# Reading a nanobody interface on an anti-sigma factor antagonist

The target is an anti-sigma factor antagonist from bacteria, possibly one domain of a longer protein. The binder is a nanobody, a single antibody domain that usually contacts its target through three loops, CDR1, CDR2 and CDR3.

Target sequence: MEIDFRTEGATLVAIVRGRMDTVNTPAFEKAVTGAIEPETTVLAFDLSGLNYICSAGLRVFLSTGKTLKSRGGQLLLAESGGPVRKVFQISGFFTLFKHFDTLDAALAQA

Starting nanobody sequence: QVQLQESGGGLVQPGGSLRLSCAASGTIDPDSRLGWYRQAPGKERELVASILPGGYKLYAESVEGRFTISRDNVKNTLYLQMNSLKPEDTAMYYCRDYRTDSWGQGTQVTVSS

The predicted pose of the binder on its target:
Amino acid sequence: MEIDFRTEGATLVAIVRGRMDTVNTPAFEKAVTGAIEPETTVLAFDLSGLNYICSAGLRVFLSTGKTLKSRGGQLLLAESGGPVRKVFQISGFFTLFKHFDTLDAALAQA
Amino acid sequence: QVQLQESGGGLVQPGGSLRLSCAASGTIDPDSRLGWYRQAPGKERELVASILPGGYKLYAESVEGRFTISRDNVKNTLYLQMNSLKPEDTAMYYCRDYRTDSWGQGTQVTVSS
């Protein structure tokens, strides 16, 4: 699994590629947690390259979303597709997190 | 406690390149977040680039594709390779170790024709 991080002002962008499985989820959580600054209020995920997500990975999104919400911020999802989009639908993620067809649309709302 | 010392700044023409170094006086945790910040006169200090736990890299949008952050764990040194420099990159550059919240004294980068 690969992740590229970008930051502009209070917005953090994480571009995720590959598979999020039980083996690599702890490293993903550390990276995301370590990338959040005190001033970060928006975390947008570009999920266009994410092909698989395990339940531990879903829990990282949930806990990270709670952290951002506690500071008045938000976690945004963009470009999820295939099996990952179905998992998000079944898991109720689209009632918890706004989802956008493109990363640009997610960033325009921030 | 870790002491940090930046070097490699200077005066350079637009489009030029510089490589900044940040030498640490003690052992840096290999999984610690390290970063480069910059501050232009009259502006707030801003994050430029960071190496995160797990070795992932973070860049400010304004420098992505032009700057490359790296570390040498043997030399205990953090680097910032700055290419295609612009006048807007003029600032004092600082390195940071997030675990100890340690900062260097800074090195000046000036991009001017």
């Amino acid at each position: 699994m690969e992740i590229d991080f970008r930051t502009e002002g209070a917005t953090l962008v994480a571009i995720v590629r590959g598979r999020m499985d039980t083996v690599n989820t702890p490293a993903f959580e550390k990276a995301v947690t370590g990338a959040i600054e005190p001033e970060t209020t928006v975390l947008a995920f570009d999920l266009s390259g994410l092909n698989y997500i395990c339940s531990a990975g879903l829990r990282v999104f949930l806990s990270t979303g709670k952290t951002l919400k506690s500071r008045g911020g938000q976690l945004l999802l963009a470009e999820s597709g295939g099996p990952v989009r179905k998992v998000f639908q079944i898991s109720g993620f689209f009632t918890l997190f706004k989802h956008f067809d493109t990363l640009d649309a997610a960033l325009a709302q921030a | 406690q870790v002491q940090l010392q930046e070097s490699g700044g200077g005066l350079v023409q637009p489009g030029g390149s510089l490589r900044l170094s940040c030498a640490a006086s003690g052992t840096i945790d290999p999984d610690s977040r390290l970063g480069w910040y910059r501050q232009a006169p009259g502006k707030e200090r801003e994050l430029v680039a960071s190496i995160l736990p797990g070795g992932y890299k973070l860049y400010a949008e304004s420098v992505e594709g032009r700057f490359t952050i790296s570390r040498d764990n043997v030399k205990n040194t953090l680097y910032l390779q700055m290419n295609s420099l612009k006048p807007e990159d003029t600032a004092m550059y600082y390195c940071r170790d997030y675990r100890t919240d340690s900062w260097g004294q800074g090195t000046q980068v000036t991009v001017s024709s």

Binder residues are numbered straight along the chain shown, not by an antibody scheme.

The site on the target has two main parts: a strand near the start of the chain, running through F5, R6 and T7, and a helix that includes A27, K30, A31, G34 and A35. E37 sits in a loop just past that helix.

In the starting model, CDR2 does much of the work. The binder's L52, Y56 and L58 lie against target F5 and nearby parts of the site, while the backbones of K57 and Y59 hydrogen-bond with the strand's backbone. In CDR1, D31 forms a salt bridge with target K30, and R33 reaches G34 and E37. The framework residues E61 and E64 sit near target R6.

Structures and outcomes alike are computed, not measured: each verdict on binding is a prediction that rests on how a modelled interface scores.

## CDR3 and CDR1 near the target's E37

What happens when the tyrosine at position 98, in CDR3, becomes histidine, Y98H? The variant ranks better, so the change is kept and this becomes the parent sequence. Y98 makes only a glancing contact with target E37, and H98 makes no lasting contact at all. Elsewhere, the binder's L58 now also touches target R6. These contacts are too slight to explain the gain with any confidence.

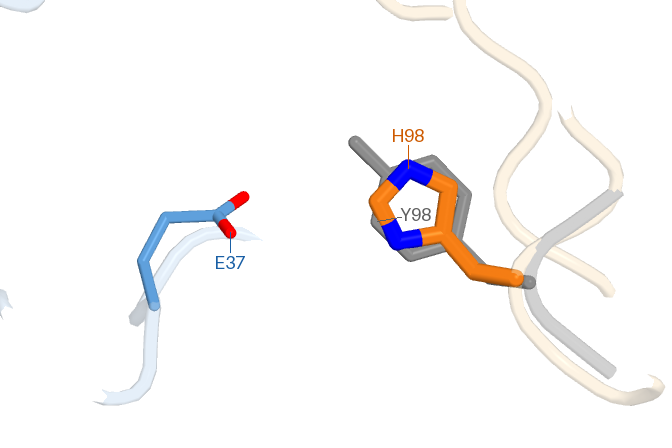
Close-up of Y98H, with the old side chain in gray, the new one in orange and the target's E37 in blue. These views use one predicted model apiece and draw its polar contacts as dashes; the text goes by what most predictions agree on, which may be fewer bonds.

Can a flat aromatic ring stand in for the arginine in CDR1, as in R33F? This variant ranks far worse, and the parent sequence stays as it is. R33 carries a positive charge that pairs with target E37, and its side chain hydrogen-bonds to the backbone of G34. With F33 the model finds no placement it can trust, so there are no new contacts to read. A likely reason is that phenylalanine can offer neither the charge nor the hydrogen bond.

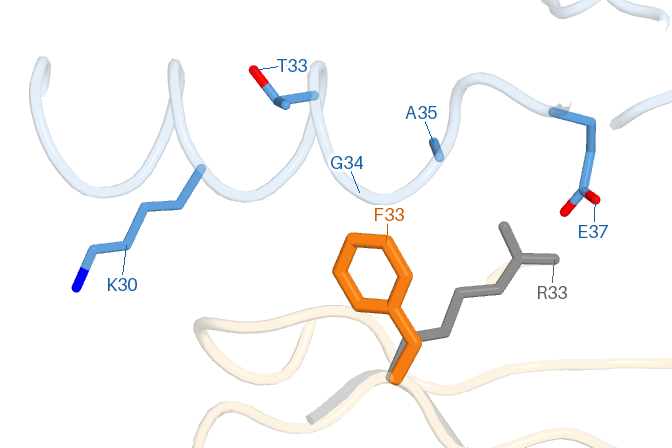
Close-up of R33F, laid onto the earlier design's pose, with the target's K30, T33, G34, A35 and E37.

## The CDR2 leucines and the target's F5

Is there room for a larger side chain at position 58, late in CDR2, if leucine becomes tyrosine, L58Y? The answer is a variant that ranks far worse, and it is not carried forward. L58 rests against target F5, R6 and T7, but the model cannot settle Y58 into a reliable position. Tyrosine is bulkier than leucine and brings a polar hydroxyl, which may not suit this spot.

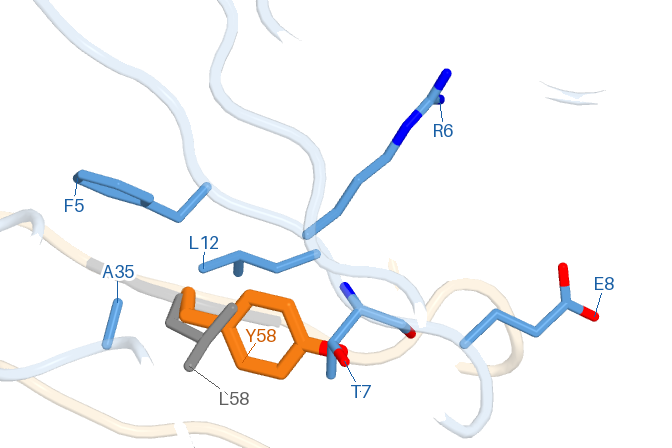
Close-up of L58Y, laid onto the earlier design's pose, with the target's F5, R6, T7, E8, L12 and A35.

What about a much gentler swap at position 52, at the other end of the loop: leucine to isoleucine, L52I? It too ranks far worse, and the parent sequence is unchanged. L52 sits against F5 on the target's strand and A35 on its helix, bridging the two parts of the site. Once it is isoleucine, the predicted complex loses its confident arrangement. The two side chains are equally greasy and equal in size, so the difference in branching may be what matters.

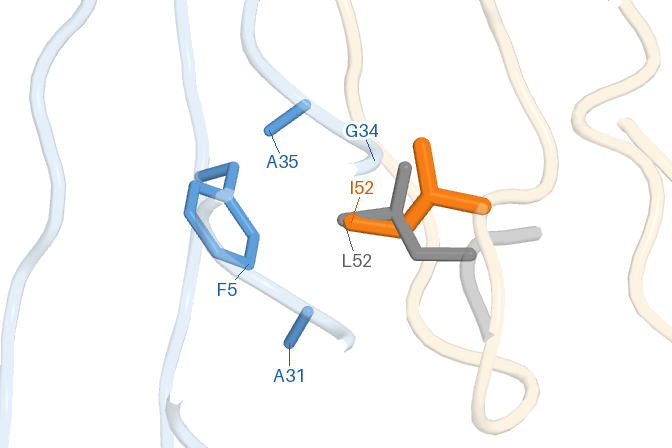
Close-up of L52I, with the target's F5, A31, G34 and A35.

## CDR2 over the helix

Next to L52 is a proline. Does a large aromatic do more there, as in P53Y? The variant ranks worse, and proline stays. P53 touches target K30. Y53 keeps that contact and adds A27, yet the salt bridge between the binder's D31 and target K30 disappears, and the binder's E61 ends up near target E8, which has the same negative charge. The lost charge pairing probably costs more than the extra contact brings.

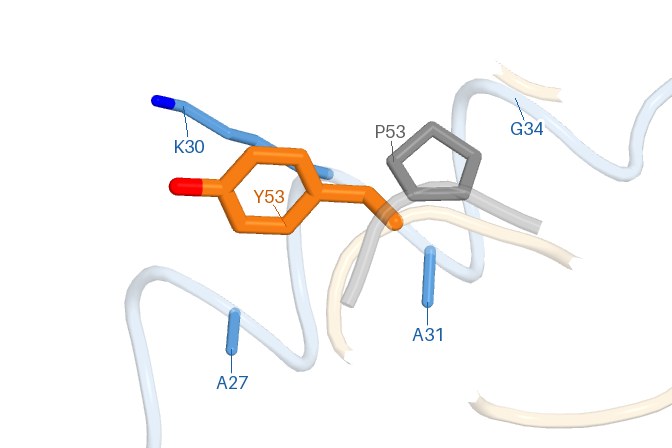
Close-up of P53Y, with the target's A27, K30, A31 and G34.

Suppose two positions change together: the CDR2 tyrosine becomes isoleucine and a CDR3 arginine becomes glutamine, Y56I with R96Q. The pair ranks far worse and is dropped. Y56 covers target I3, F5 and A31, whereas R96 has no lasting contact with the target. The model gives the changed binder no dependable pose. Losing the aromatic ring at 56 is the likelier cause, but the two changes are not separated.

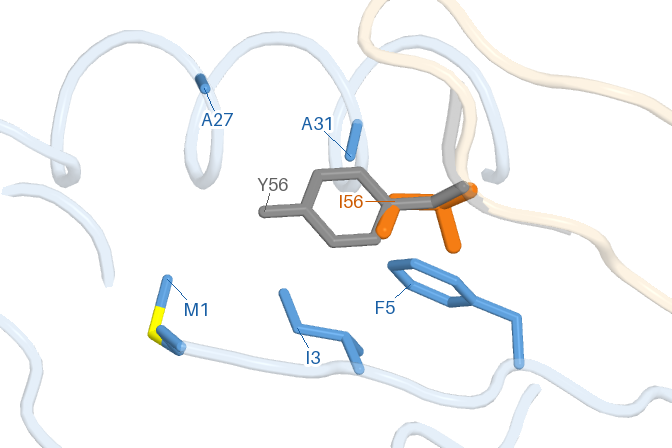
Close-up of Y56I, laid onto the earlier design's pose, with the target's M1, I3, F5, A27 and A31.

How does the loop fare with proline at 52 and alanine at 56, L52P with Y56A? This variant ranks far worse, leaving the parent sequence in place. Both original residues lie on target F5, with L52 also meeting A35 and Y56 also meeting I3 and A31. No trustworthy placement survives the double change. Both new side chains are smaller, so a loss of nonpolar surface is a plausible reason, though neither change can be blamed alone.

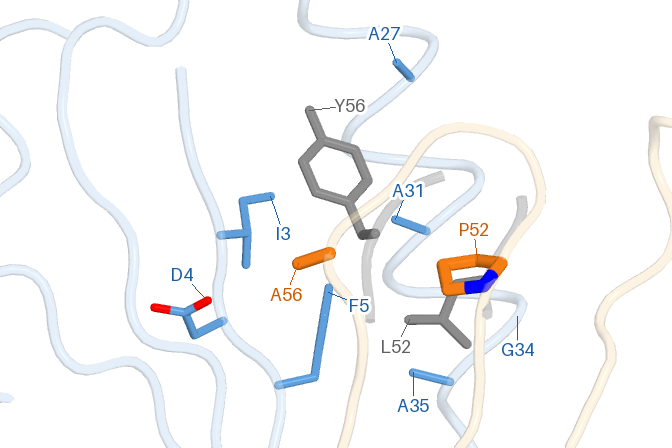
Close-up of Y56A and L52P, laid onto the earlier design's pose, with the target's I3, D4, F5, A27, A31, G34 and A35.

Would asparagine in CDR1 work alongside phenylalanine in CDR2, R33N with L58F? Again the variant ranks far worse, and neither change is kept. R33 supplies the charge opposite target E37, which asparagine lacks, and L58 fills a place beside target F5, R6 and T7. The modelled complex has no clear pose, so the shares of the two changes cannot be told apart.

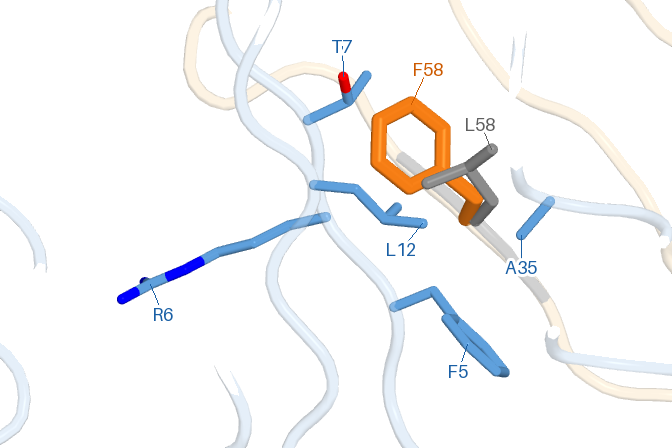
Close-up of L58F, laid onto the earlier design's pose, with the target's F5, R6, T7, L12 and A35.

Now take the neighbours at 52 and 53, making one aromatic and the other a small branched residue: L52F with P53V. The result ranks far worse, and the parent sequence holds. L52 bridges target F5 and A35, while P53 touches K30. With both replaced, the model is unsure where the binder sits. Phenylalanine may be too large for the place leucine occupies, but valine came with it.

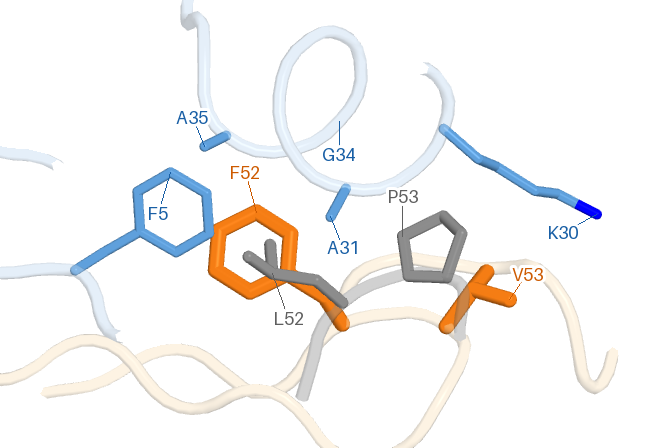
Close-up of L52F and P53V, with the target's F5, K30, A31, G34 and A35.

What if valine at 53 is paired instead with a change in CDR3 from arginine to glutamate, P53V with R99E? It ranks far worse and goes no further. V53 still touches target K30, as P53 does, and position 99 has no lasting contact before or after. What vanishes is the salt bridge between the binder's D31 and target K30. That loss may explain part of the fall, although the reversed charge at 99 could also contribute.

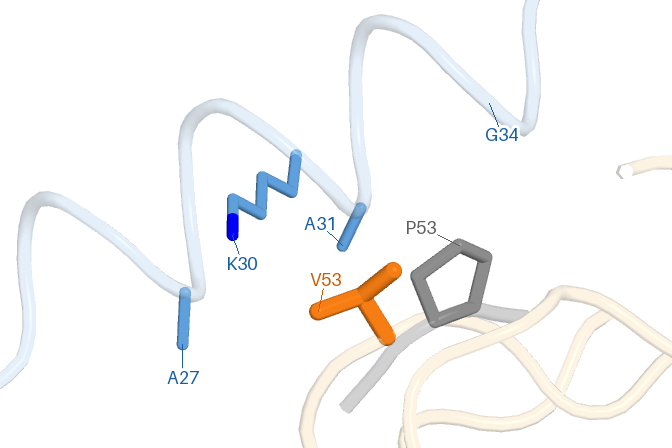
Close-up of P53V, with the target's A27, K30, A31 and G34.

And if the partner is a far milder CDR3 change, threonine to serine, P53V with T100S? This variant also ranks far worse, so proline remains at 53. The contacts tell the same story: V53 stays on target K30, position 100 touches nothing steadily in either form, and D31 loses its salt bridge with K30. Suspicion falls on valine, since serine closely resembles threonine, but valine is never tried alone.

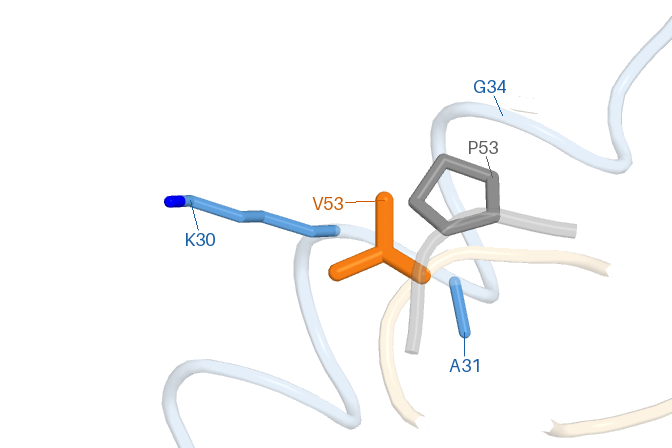
Close-up of P53V, with the target's K30, A31 and G34.

## The strand edge and the face of the helix

At position 59, CDR2 runs beside the target's strand. Does it matter if tyrosine becomes histidine there, Y59H? The variant ranks about the same, and the parent sequence is retained. Residue 59 hydrogen-bonds with target F5 and T7 through its own backbone, and those bonds persist with H59. Because the side chain is not what makes them, it is reasonable that swapping it changes little.

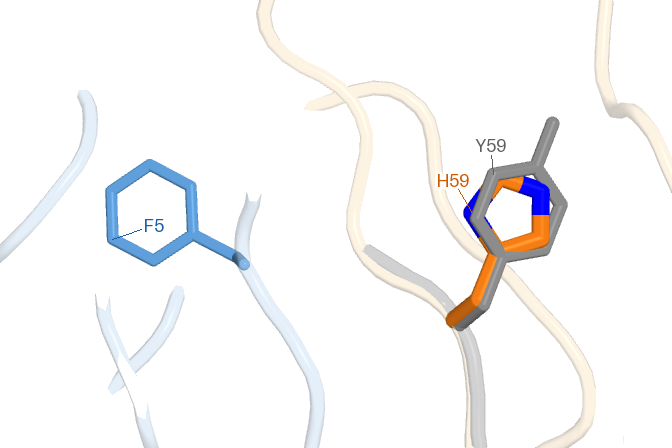
Close-up of Y59H, with the target's F5.

Back over the helix, consider a smaller residue at 53 together with a larger aromatic at 56: P53A with Y56W. This variant ranks better, and both changes enter the new parent sequence. A53 keeps the contact with target K30. Y56 lies on target I3, F5 and A31; W56 keeps all three, extends to M1, A27 and F28, and its side chain hydrogen-bonds to the backbone of M1. The wider nonpolar ring plausibly helps, but the credit belongs to the pair.

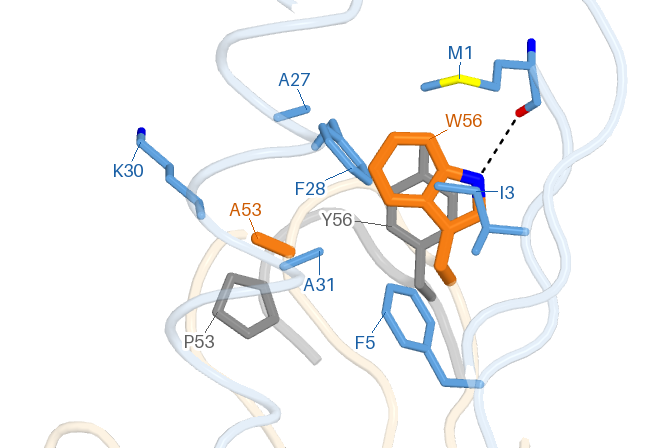
Close-up of Y56W and P53A, with the target's M1, I3, F5, A27, F28, K30 and A31.

Can the new alanine become an aspartate, facing a lysine, while L58 loses its side chain altogether, A53D with L58G? It ranks far worse, and the parent sequence stands. A53 touches target K30, and L58 now lies against F5, R6, T7 and A35. The changed binder has no reliable pose. Glycine gives up all of leucine's nonpolar surface, which may outweigh any attraction between D53 and K30, though the changes are not tested apart.

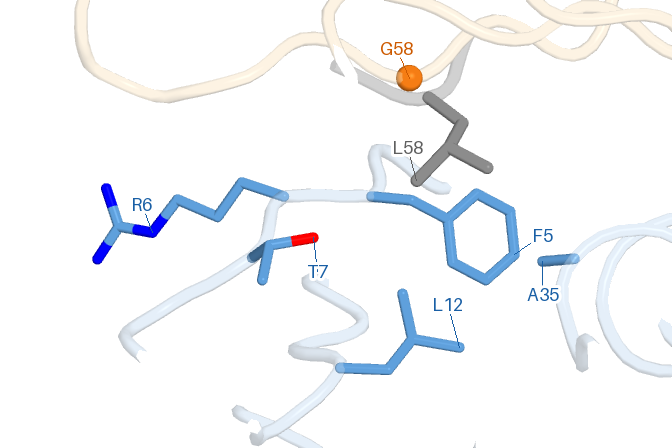
Close-up of L58G, with the target's F5, R6, T7, L12 and A35.

How about removing the acidic side chain in CDR1 and placing an aromatic at 52, D31G with L52Y? The outcome ranks far worse, and both changes are set aside. D31 pairs its negative charge with target K30, and L52 rests on target F5, A31 and A35. Glycine cannot form a salt bridge, and tyrosine is larger and more polar than leucine. Without a dependable model of the variant, their separate effects stay unknown.

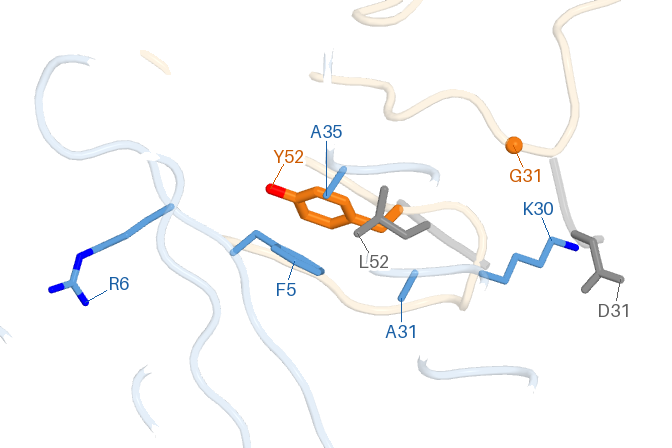
Close-up of L52Y and D31G, with the target's F5, R6, K30, A31 and A35.

## Where CDR1 and CDR3 approach the target's G34

With tryptophan now at 56, does CDR1 still need its arginine, or will alanine do, R33A? The variant ranks far worse, so R33 stays. It still provides a salt bridge to target E37 and a side-chain hydrogen bond to the backbone of G34. Alanine can make neither, which probably accounts for the model losing its confident pose.

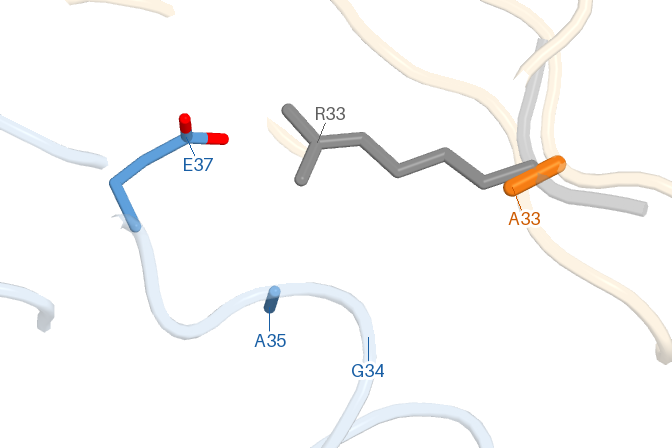
Close-up of R33A, laid onto the earlier design's pose, with the target's G34, A35 and E37.

Does the site accept tyrosine in place of the CDR1 aspartate, with isoleucine at 58, D31Y with L58I? It ranks far worse, and the parent sequence does not move. D31 holds target K30 by a salt bridge that tyrosine, uncharged, cannot replace. L58 spans target F5, R6, T7 and A35, and isoleucine has the same size but a different shape. The model offers no firm placement, and the pair hides which change weighs more.

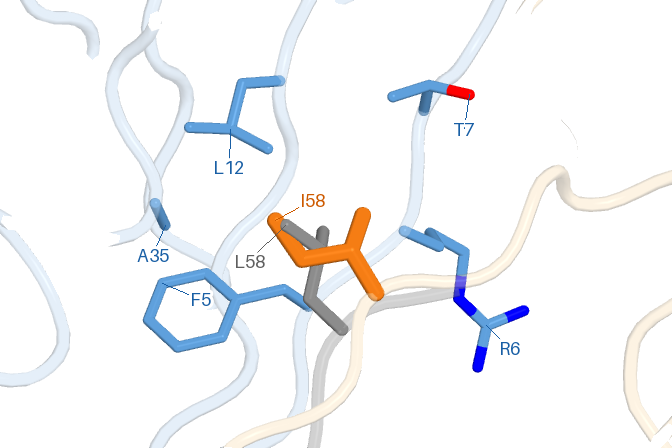
Close-up of L58I, with the target's F5, R6, T7, L12 and A35.

What if alanine returns at 33, this time with glutamine in place of histidine in CDR3, R33A with H98Q? Now the variant ranks better, and it becomes the parent sequence. A33 merely grazes target G34, and the arginine's salt bridge with E37 is gone. But Q98, where histidine made no steady contact, lies against G34 and hydrogen-bonds to its backbone through its side chain. The binder's Y37 also rests on target E37, D31 sits closer against K30, and A53 reaches A31. Glutamine appears to take over part of the arginine's role; R33A without it ranks far worse.

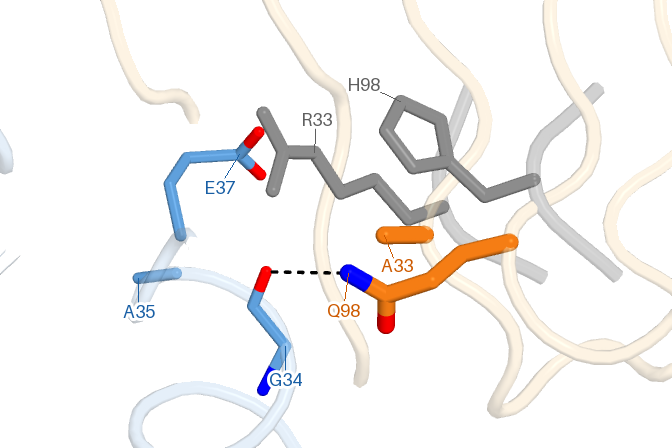
Close-up of R33A and H98Q, with the target's G34, A35 and E37.

One more question for CDR2: can valine at 52 and tyrosine at 53 work together, L52V with A53Y? They rank far worse, and the parent sequence is kept. L52 lies on target F5, A31 and A35, and A53 on K30 and A31. After the change, the predicted pose is no longer reliable. Valine is smaller than leucine and tyrosine much larger than alanine, so a poor fit is plausible, with no way to divide the blame.

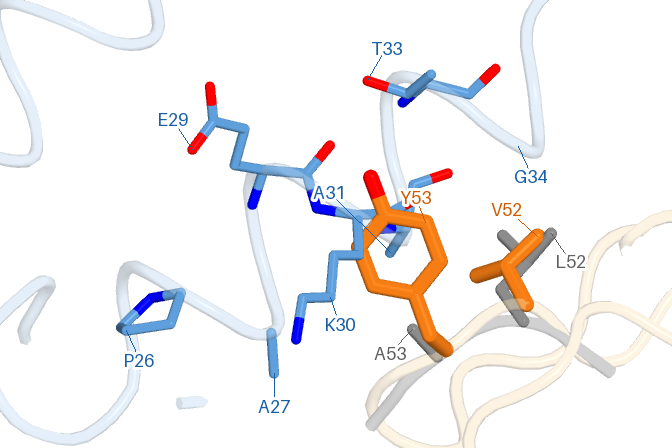
Close-up of A53Y and L52V, laid onto the earlier design's pose, with the target's P26, A27, E29, K30, A31, T33 and G34.

The best sequence overall is therefore the one carrying R33A, P53A, Y56W and Y98Q relative to the start. It ranks far better than the starting sequence, and its interface is modelled with confidence.

Final nanobody sequence: QVQLQESGGGLVQPGGSLRLSCAASGTIDPDSALGWYRQAPGKERELVASILAGGWKLYAESVEGRFTISRDNVKNTLYLQMNSLKPEDTAMYYCRDQRTDSWGQGTQVTVSS

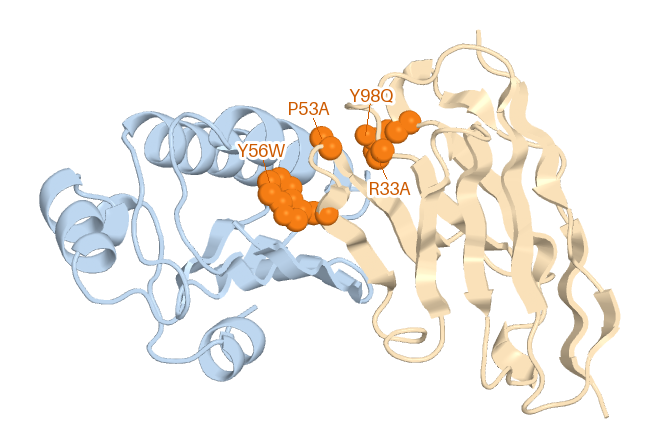
The whole final complex, target in pale blue and binder in pale orange, with the side chains that differ from the start as orange spheres.

## What this target wants from a binder

The predictions favor a CDR2 that fills the nonpolar ground between the target's strand and helix. Leucine is the choice at 52 and 58, both of which meet target F5. L52I and L58Y each rank far worse alone, and every other replacement tried there does too, though always with a second change. Similar greasiness is not enough; shape seems to count.

At 56, a large aromatic is favored. Tryptophan covers more of the target than tyrosine, but it arrives with P53A, so its own share is unproven. At 53, the predictions lean toward something small. Tyrosine alone ranks worse, and valine appears only in variants that rank far worse, always in company.

Charge matters opposite target K30, where D31 keeps a salt bridge in every parent sequence. Its replacements are tested only in pairs, so that lesson is likely, not settled. E61 and E64 sit close to target R6, where acidic side chains make sense, but neither is varied.

Along the strand, the backbones of K57 and Y59 pair with the target, so the loop's path there deserves protection. The side chain at 59 looks freer, judging by histidine alone.

Finally, positions 33 and 98 are best considered together. Target G34 favors a side chain that can hydrogen-bond to its backbone, whether arginine from CDR1 or glutamine from CDR3. What to avoid is removing the arginine with nothing to replace it. Whether glutamine at 98 would help with the arginine still present is untested.